# Fitting a nanobody to YchF

A protein surface that mixes oily side chains with charged ones poses a chemical dilemma: a binder must cover the former without stranding the latter away from water or a polar partner. The target here was such a protein, the bacterial ribosome-binding ATPase YchF, and the binder was a nanobody. All structures and binding outcomes below were predicted from models of the complex, not measured.

Target sequence: MLGLISFLTAGEPEVRAWTIRRGTHAVDAAGAIHSDIRRGFIRAETVSYDHFREAGNMAKAKEKGWVRLEGKDYVVQDGDMLLFRFNV

Starting nanobody: QVQLQESGGGLVQPGGSLTLSCAASGYTFSSYIMGWFRQAPGKENEGVAAIFLDGSFTTYADSVKGRFTISRDNAKDTVYLRMNSLKPEDTAIYYCASTNYFFILGGGYDYWGQGTQVTVSS

Here is the predicted structure of the unmutated complex.
Amino acid sequence: MLGLISFLTAGEPEVRAWTIRRGTHAVDAAGAIHSDIRRGFIRAETVSYDHFREAGNMAKAKEKGWVRLEGKDYVVQDGDMLLFRFNV
Amino acid sequence: QVQLQESGGGLVQPGGSLTLSCAASGYTFSSYIMGWFRQAPGKENEGVAAIFLDGSFTTYADSVKGRFTISRDNAKDTVYLRMNSLKPEDTAIYYCASTNYFFILGGGYDYWGQGTQVTVSS
Repeated sequence: MLGLISFLTAGEPEVRAWTIRRGTHAVDAAGAIHSDIRRGFIRAETVSYDHFREAGNMAKAKEKGWVRLEGKDYVVQDGDMLLFRFNV
Repeated sequence: QVQLQESGGGLVQPGGSLTLSCAASGYTFSSYIMGWFRQAPGKENEGVAAIFLDGSFTTYADSVKGRFTISRDNAKDTVYLRMNSLKPEDTAIYYCASTNYFFILGGGYDYWGQGTQVTVSS
């Protein structure tokens, strides 16, 4: 339990939580979902937990300028909402 | 040019079944997540099901879980939606779509088909 955090992936109808170790880079977080997403990693479109809670959805977060384009070396924060773009 | 073409729609009685097909061309089909979406009269477009590149992972809207099955045949560049136990509320235009974003049933799909009508009526 200690040293573990969660990131979220959003899609209708559901948001899913994924467990990773604190300090995990975005490319490795993608690998926790599937090795192909890690292998073809392009970027993680990222909204912090607090901003996502306030915005209510991804579209609203984008309107507020809270969606960041993060690279493979981004260190994922607890509660981050991530959308992975990939190409294999 | 990328093209997605749905087929298999039609009129069916409640409790009936249909299988939709979507033929893809103009790109490397096996490199894309495929999804099915639907739009009922007077309603917003909603995600129905999505399937990963190799078929290893699927997701479904709660309203169709247990009744609908998404599958794909990468050798034929085709994605399918088998719909069982159809209800009047399943009446909609069904669209297939392709994306490289993980777990998006809402927006963000790159390519869209033209749609096929499914009508469930007694």

Residues are numbered sequentially along each chain, without an antibody numbering scheme. Each candidate was made from, and compared with, the best design so far, called the parent sequence. Edits always refer to the nanobody, and target residues are marked as such.

## I104P

The starting nanobody could not be placed reliably on the target, so I104, in the CDR3 loop, had no assignable contacts. I104P likely favored complex formation and was kept. The proline only grazed target A10, so its benefit may have come from restricting the loop's backbone.

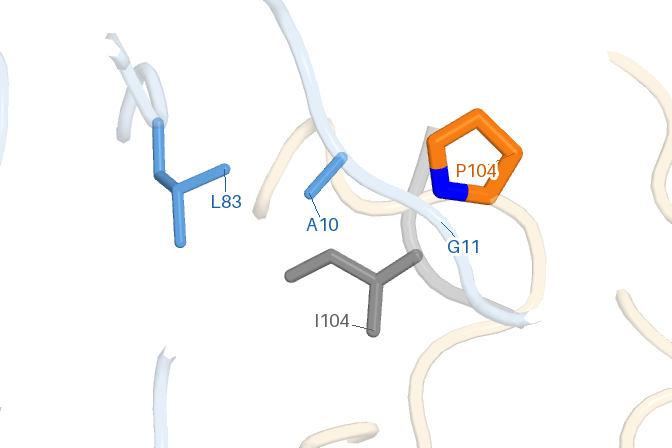
I104P near target A10, G11 and L83, with the old side chain in gray, the new one in orange and target residues in blue. The close-ups each come from a single predicted structure, whose polar contacts are dashed; some don't hold up in repeat predictions, and the text doesn't count them.

## F102Y

F102, in CDR3, lay against target T9, I33 and I37 and made a backbone hydrogen bond with target F84. Checked in silico, F102Y looked like an upgrade and joined the parent sequence. Tyrosine preserved the ring and the same contacts, which left the gain unexplained.

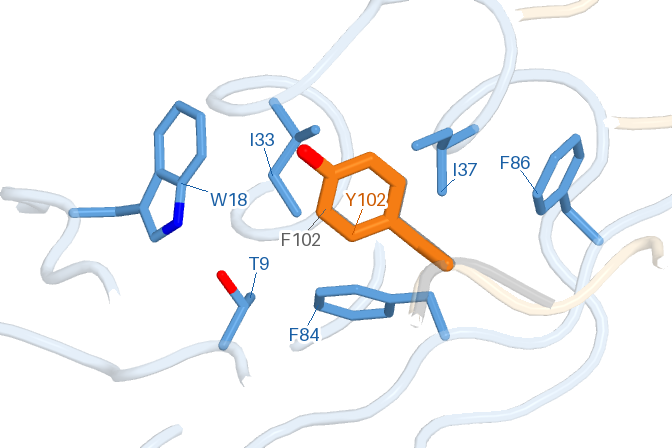
F102Y among target T9, W18, I33, I37, F84 and F86.

## G106E

Next came G106E, at a CDR3 glycine that brushed target G11 and E12. It was predicted to hurt binding severely and was dropped. No dependable pose remained. In this parent sequence, the loop may have been unable to accommodate an acid so near target E12.

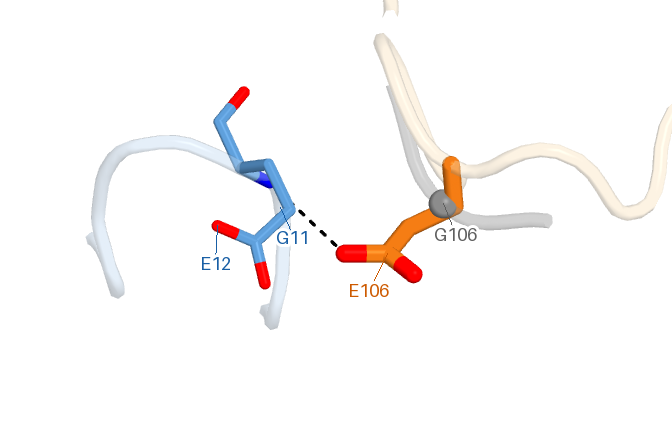
G106E beside target G11 and E12.

## Y101T/L105I

In CDR3, Y101 hydrogen-bonded to target E45 and rested on target E45, L83 and R85, while L105 leaned on target E12. Y101T/L105I likely disfavored complex formation strongly and was discarded. The model no longer settled on a placement. Losing the large tyrosine ring was a plausible cause, although the edits were not separated.

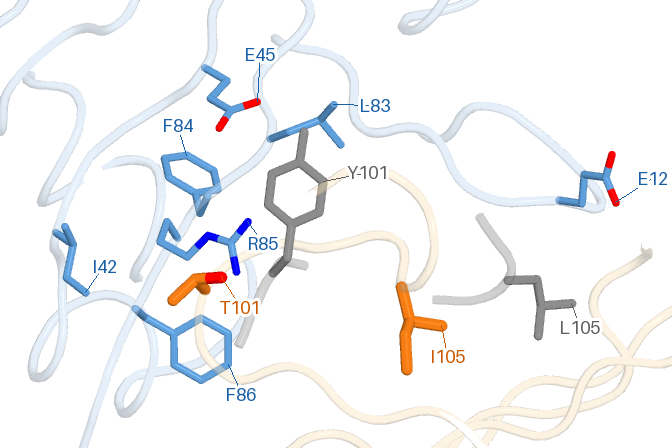
Y101T/L105I laid onto the earlier pose, near target E12, E45, L83 and R85.

## P104G

P104 made only glancing contact with target A10 and G11. In silico, P104G looked like a major downgrade, so proline stayed. The pose became uncertain. Swapping the most constrained residue for the most flexible removed little contact, suggesting that proline mattered for loop shape.

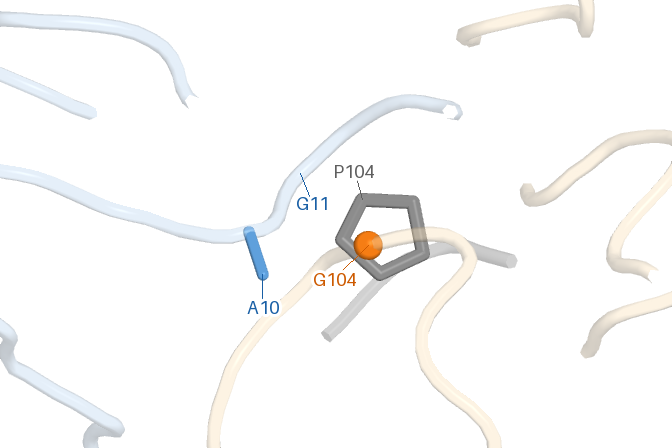
P104G beside target A10 and G11.

## N100G

N100G removed a CDR3 side chain that lay against target F86, at a position whose backbone also hydrogen-bonded to that residue. It was predicted to help binding and was retained. The backbone bond survived, and the nanobody's S56 gained a hydrogen bond to target H34. The side chain was apparently dispensable, and its removal may have let the nanobody seat more easily.

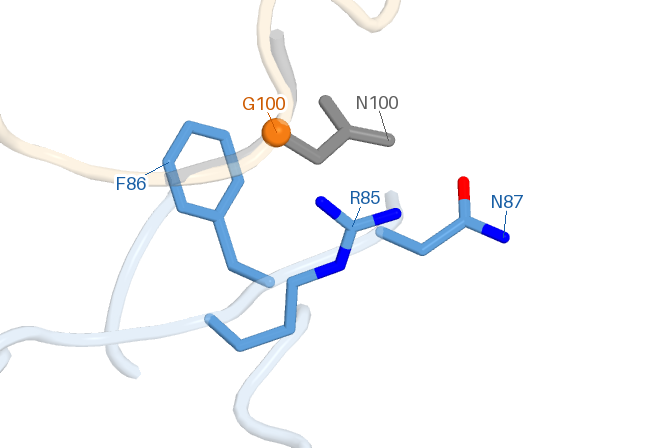
N100G alongside target R85, F86 and N87.

## D54Y/P104N/G106L

D54, in CDR2, sat near the similarly charged target D36. P104 rested on target G11 and E12, and G106 skimmed target G11. D54Y/P104N/G106L likely weakened complex formation greatly and was rejected. No reliable pose emerged. The loss of proline might again have loosened CDR3, but either of the other edits could have contributed.

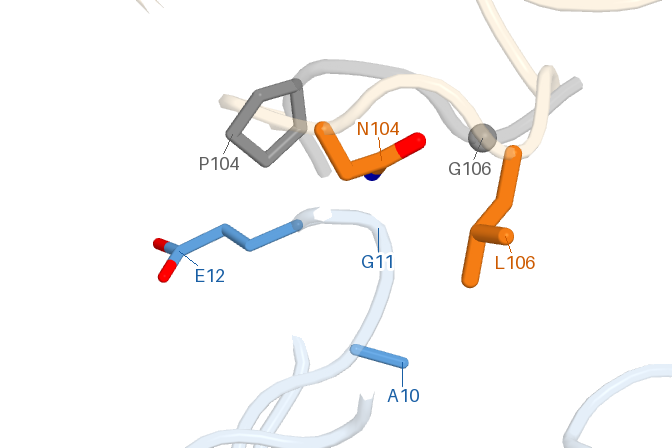
P104N/G106L laid onto the earlier pose, near target A10, G11 and E12.

## T59D

T59, in CDR2, had no consistent contact with the target. Checked computationally, T59D looked like a steep downgrade and was set aside. The nanobody lost its defined placement, a result that the old contacts could not explain.

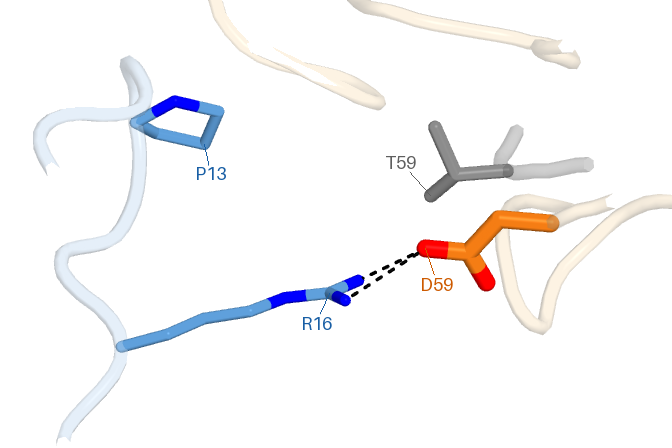
T59D near target P13 and R16.

## F57N/T58D/L105Y

This candidate carried F57N/T58D/L105Y. In CDR2, F57 grazed target E12 and T58 had no lasting contact. L105 lay on target P13 and made a backbone hydrogen bond with target G11. The combination was predicted to help binding and became the parent sequence.

Neither N57 nor D58 engaged the target steadily, but Y105 packed against target M58, A59 and L83, a nonpolar patch suited to an aromatic ring. The nanobody's framework met target E12 through F37 packing and a G47 backbone hydrogen bond, and its T59 settled on target P13. Meanwhile, its L53, D54 and S56 drew away from target V88, D36 and H34, respectively. The new packing may have outweighed the losses, though no single edit could be credited.

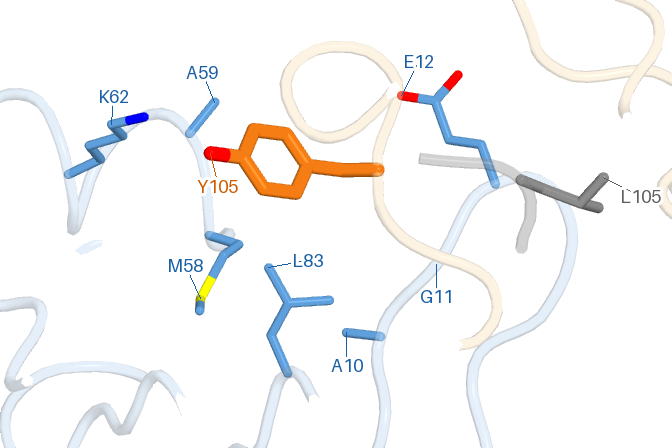
L105Y, with the old binder laid onto the new pose, near target G11, E12, M58, A59 and L83.

## Y101I

Y101 now hydrogen-bonded to target R43 and E45 and lay across target E45, L83, F84 and R85. Y101I likely disfavored complex formation heavily and was not kept. No trustworthy pose remained. Isoleucine, like threonine earlier, lacked the reach and flat ring that probably let tyrosine serve polar and nonpolar neighbors together.

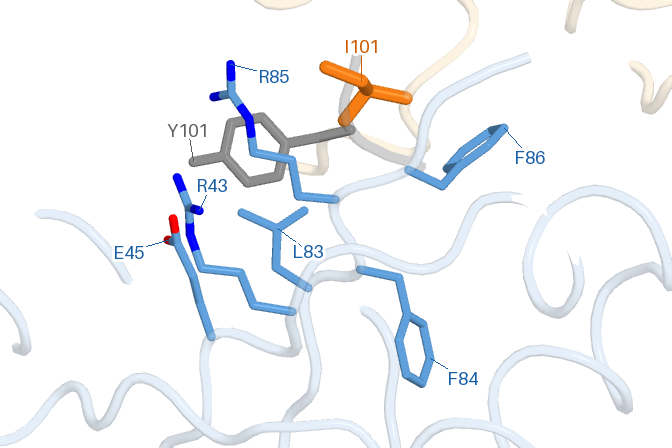
Y101I against target R43, E45, L83, F84, R85 and F86.

## F52W/L53S/G106Y

In CDR2, F52 nestled against target H34, D36, I37 and F86, and L53 also touched target F86. G106 lightly met target E12. In silico, F52W/L53S/G106Y looked like a severe downgrade and was abandoned. The complex had no settled arrangement. Larger rings may have crowded the interface while serine gave up nonpolar contact, but these effects could not be disentangled.

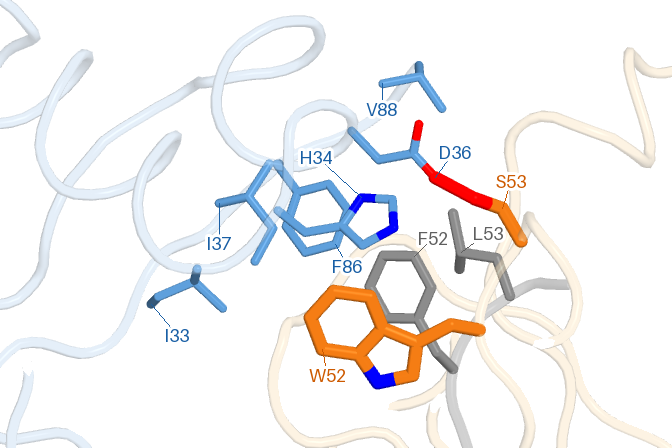
F52W/L53S near target H34, D36, I37 and F86.

## I33G/G106E

The next pair was I33G/G106E. The nanobody's I33, in CDR1, rested on target F86, and G106 still only brushed target E12. The pair was predicted to help binding and was carried forward.

G33 made no steady contact, while E106 formed a hydrogen bond involving the backbone with target E12, despite their like charges. The nanobody's D54 gained a hydrogen bond to target H34 and again approached target D36. Since G106E alone had fared badly before, its effect probably depended on context, whether I33G or the edits accumulated in between.

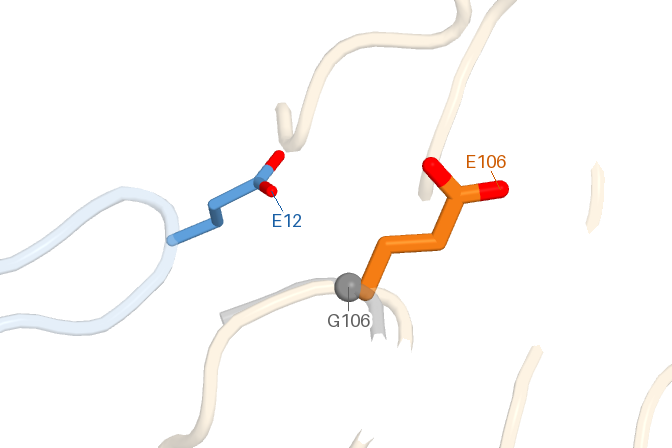
G106E next to target E12.

## T59V/F103G

T59 now packed against target P13 and E14, and F103, in CDR3, skimmed target G11, E12 and E14. T59V/F103G likely impaired complex formation sharply and was discarded. The pose could no longer be assigned. Valine resembles threonine without its hydroxyl, and glycine loosens a backbone, so either lost polarity or added flexibility might have been responsible.

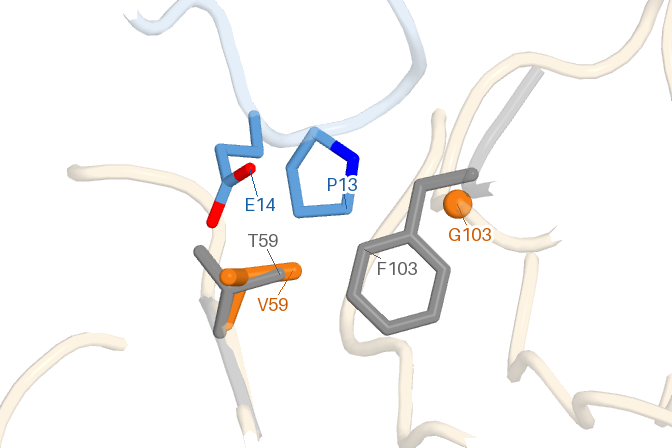
T59V/F103G laid onto the earlier pose, near target P13 and E14.

## D54E/T59R/F103Y

D54 hydrogen-bonded to target H34 close to target D36, while T59 and F103 lay along the target's G11–E14 loop. Checked in silico, D54E/T59R/F103Y looked like a large downgrade and was dropped.

E54 lost steady contact, and Y103 only grazed the target. R59 kept its packing and formed a salt bridge with target E14, but approached the positive target R16. The nanobody's F37 packing and E106 hydrogen bond with target E12 disappeared, as did P104 packing on target L83. The salt bridge apparently could not repay these losses.

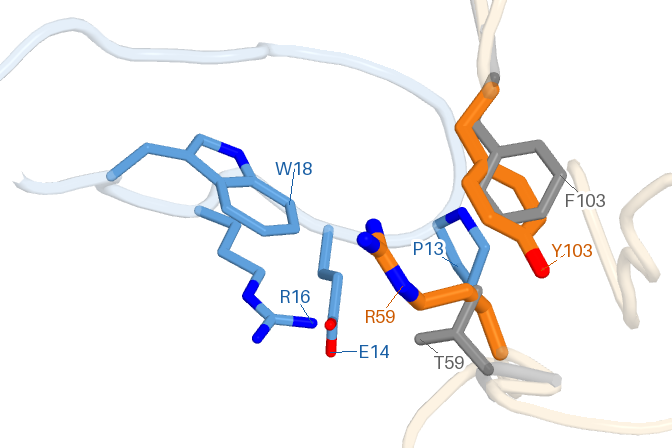
T59R/F103Y near target P13, E14, R16 and W18.

## N57I/Y102F/P104T

N57I/Y102F/P104T altered both CDR2 and CDR3. N57 brushed target I33. Y102 hydrogen-bonded to target E14, lay against target W18, I33 and I37, and paired its backbone with target F84. P104 made a backbone bond with target E12 and touched target L83. The combination was predicted to hurt binding badly and was rejected.

The nanobody shifted. I57 and T104 held no steady contacts, F102 made a backbone bond with target A10 instead, and the G47 bond to target E12 vanished. Losing the hydroxyl and proline together may have unseated CDR3.

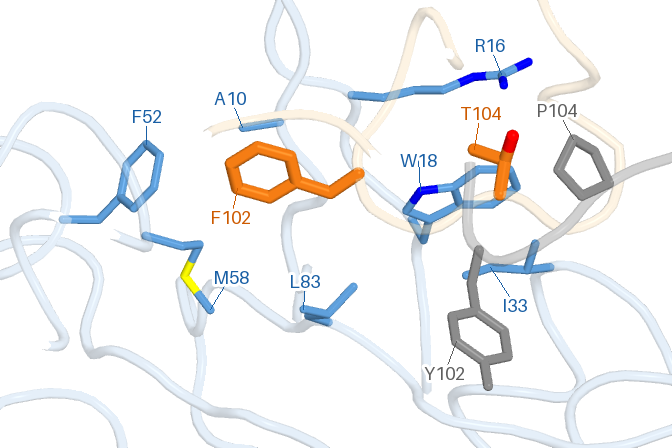
Y102F/P104T, with the old binder laid onto the new pose, near target A10, W18, I33 and L83.

## Y102L/Y105V

Y102 held those same contacts, and Y105 covered target M58, A59 and L83. Y102L/Y105V likely disfavored complex formation strongly and was not adopted. L102 packed on target I33 and F84 and kept its backbone bond, but lost target E14, W18 and I37. V105 lay on target G11 and E12 instead. The nanobody's F103 gained a backbone bond with target G11, while its G47 lost the bond to target E12. The smaller side chains probably could not span what the tyrosines had covered.

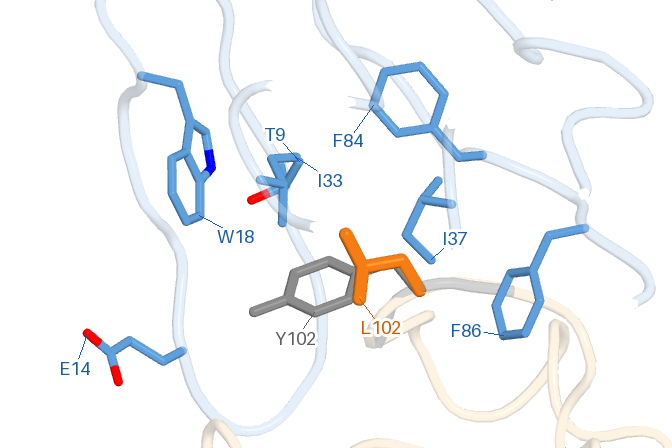
Y102L among target T9, E14, W18, I33, I37, F84 and F86.

## The resulting design

The best design was the I33G/G106E candidate, which also carried F57N, T58D, N100G, F102Y, I104P and L105Y. It had a confidently modelled interface and was predicted to bind far better than the starting nanobody.

Final nanobody: QVQLQESGGGLVQPGGSLTLSCAASGYTFSSYGMGWFRQAPGKENEGVAAIFLDGSNDTYADSVKGRFTISRDNAKDTVYLRMNSLKPEDTAIYYCASTGYYFPYEGGYDYWGQGTQVTVSS

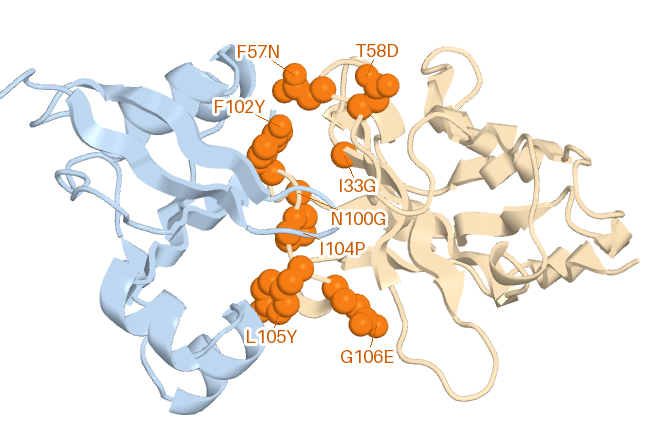
The final complex, with the target in pale blue, the binder in pale orange and side chains that differ from the start as orange spheres.

## What this target wants from a binder

The predictions favored an interface carried by CDR3, with G100 and Y102 hydrogen-bonded through their backbones to target F86 and F84, and proline at 104 probably setting the loop's shape. Tyrosine suited position 101, where it reached target R43 and E45, and position 102, where it joined nonpolar packing to a hydrogen bond with target E14. Y105 covered target M58, A59 and L83, and D110 formed a salt bridge with target R85.

In support, the nanobody's nonpolar F52 and L53 covered target F86, D54 bonded to target H34, and T59 rested on target P13 and E14. Its F37, G47 and E106 gathered around target E12.

The predictions argued against replacing the tyrosines with smaller aliphatic residues, giving up P104, or changing T59, although several of these edits were tested only in combination. Charge alone was a poor guide: a candidate with a new salt bridge fared much worse, while the best design tolerated acids near target E12 and D36.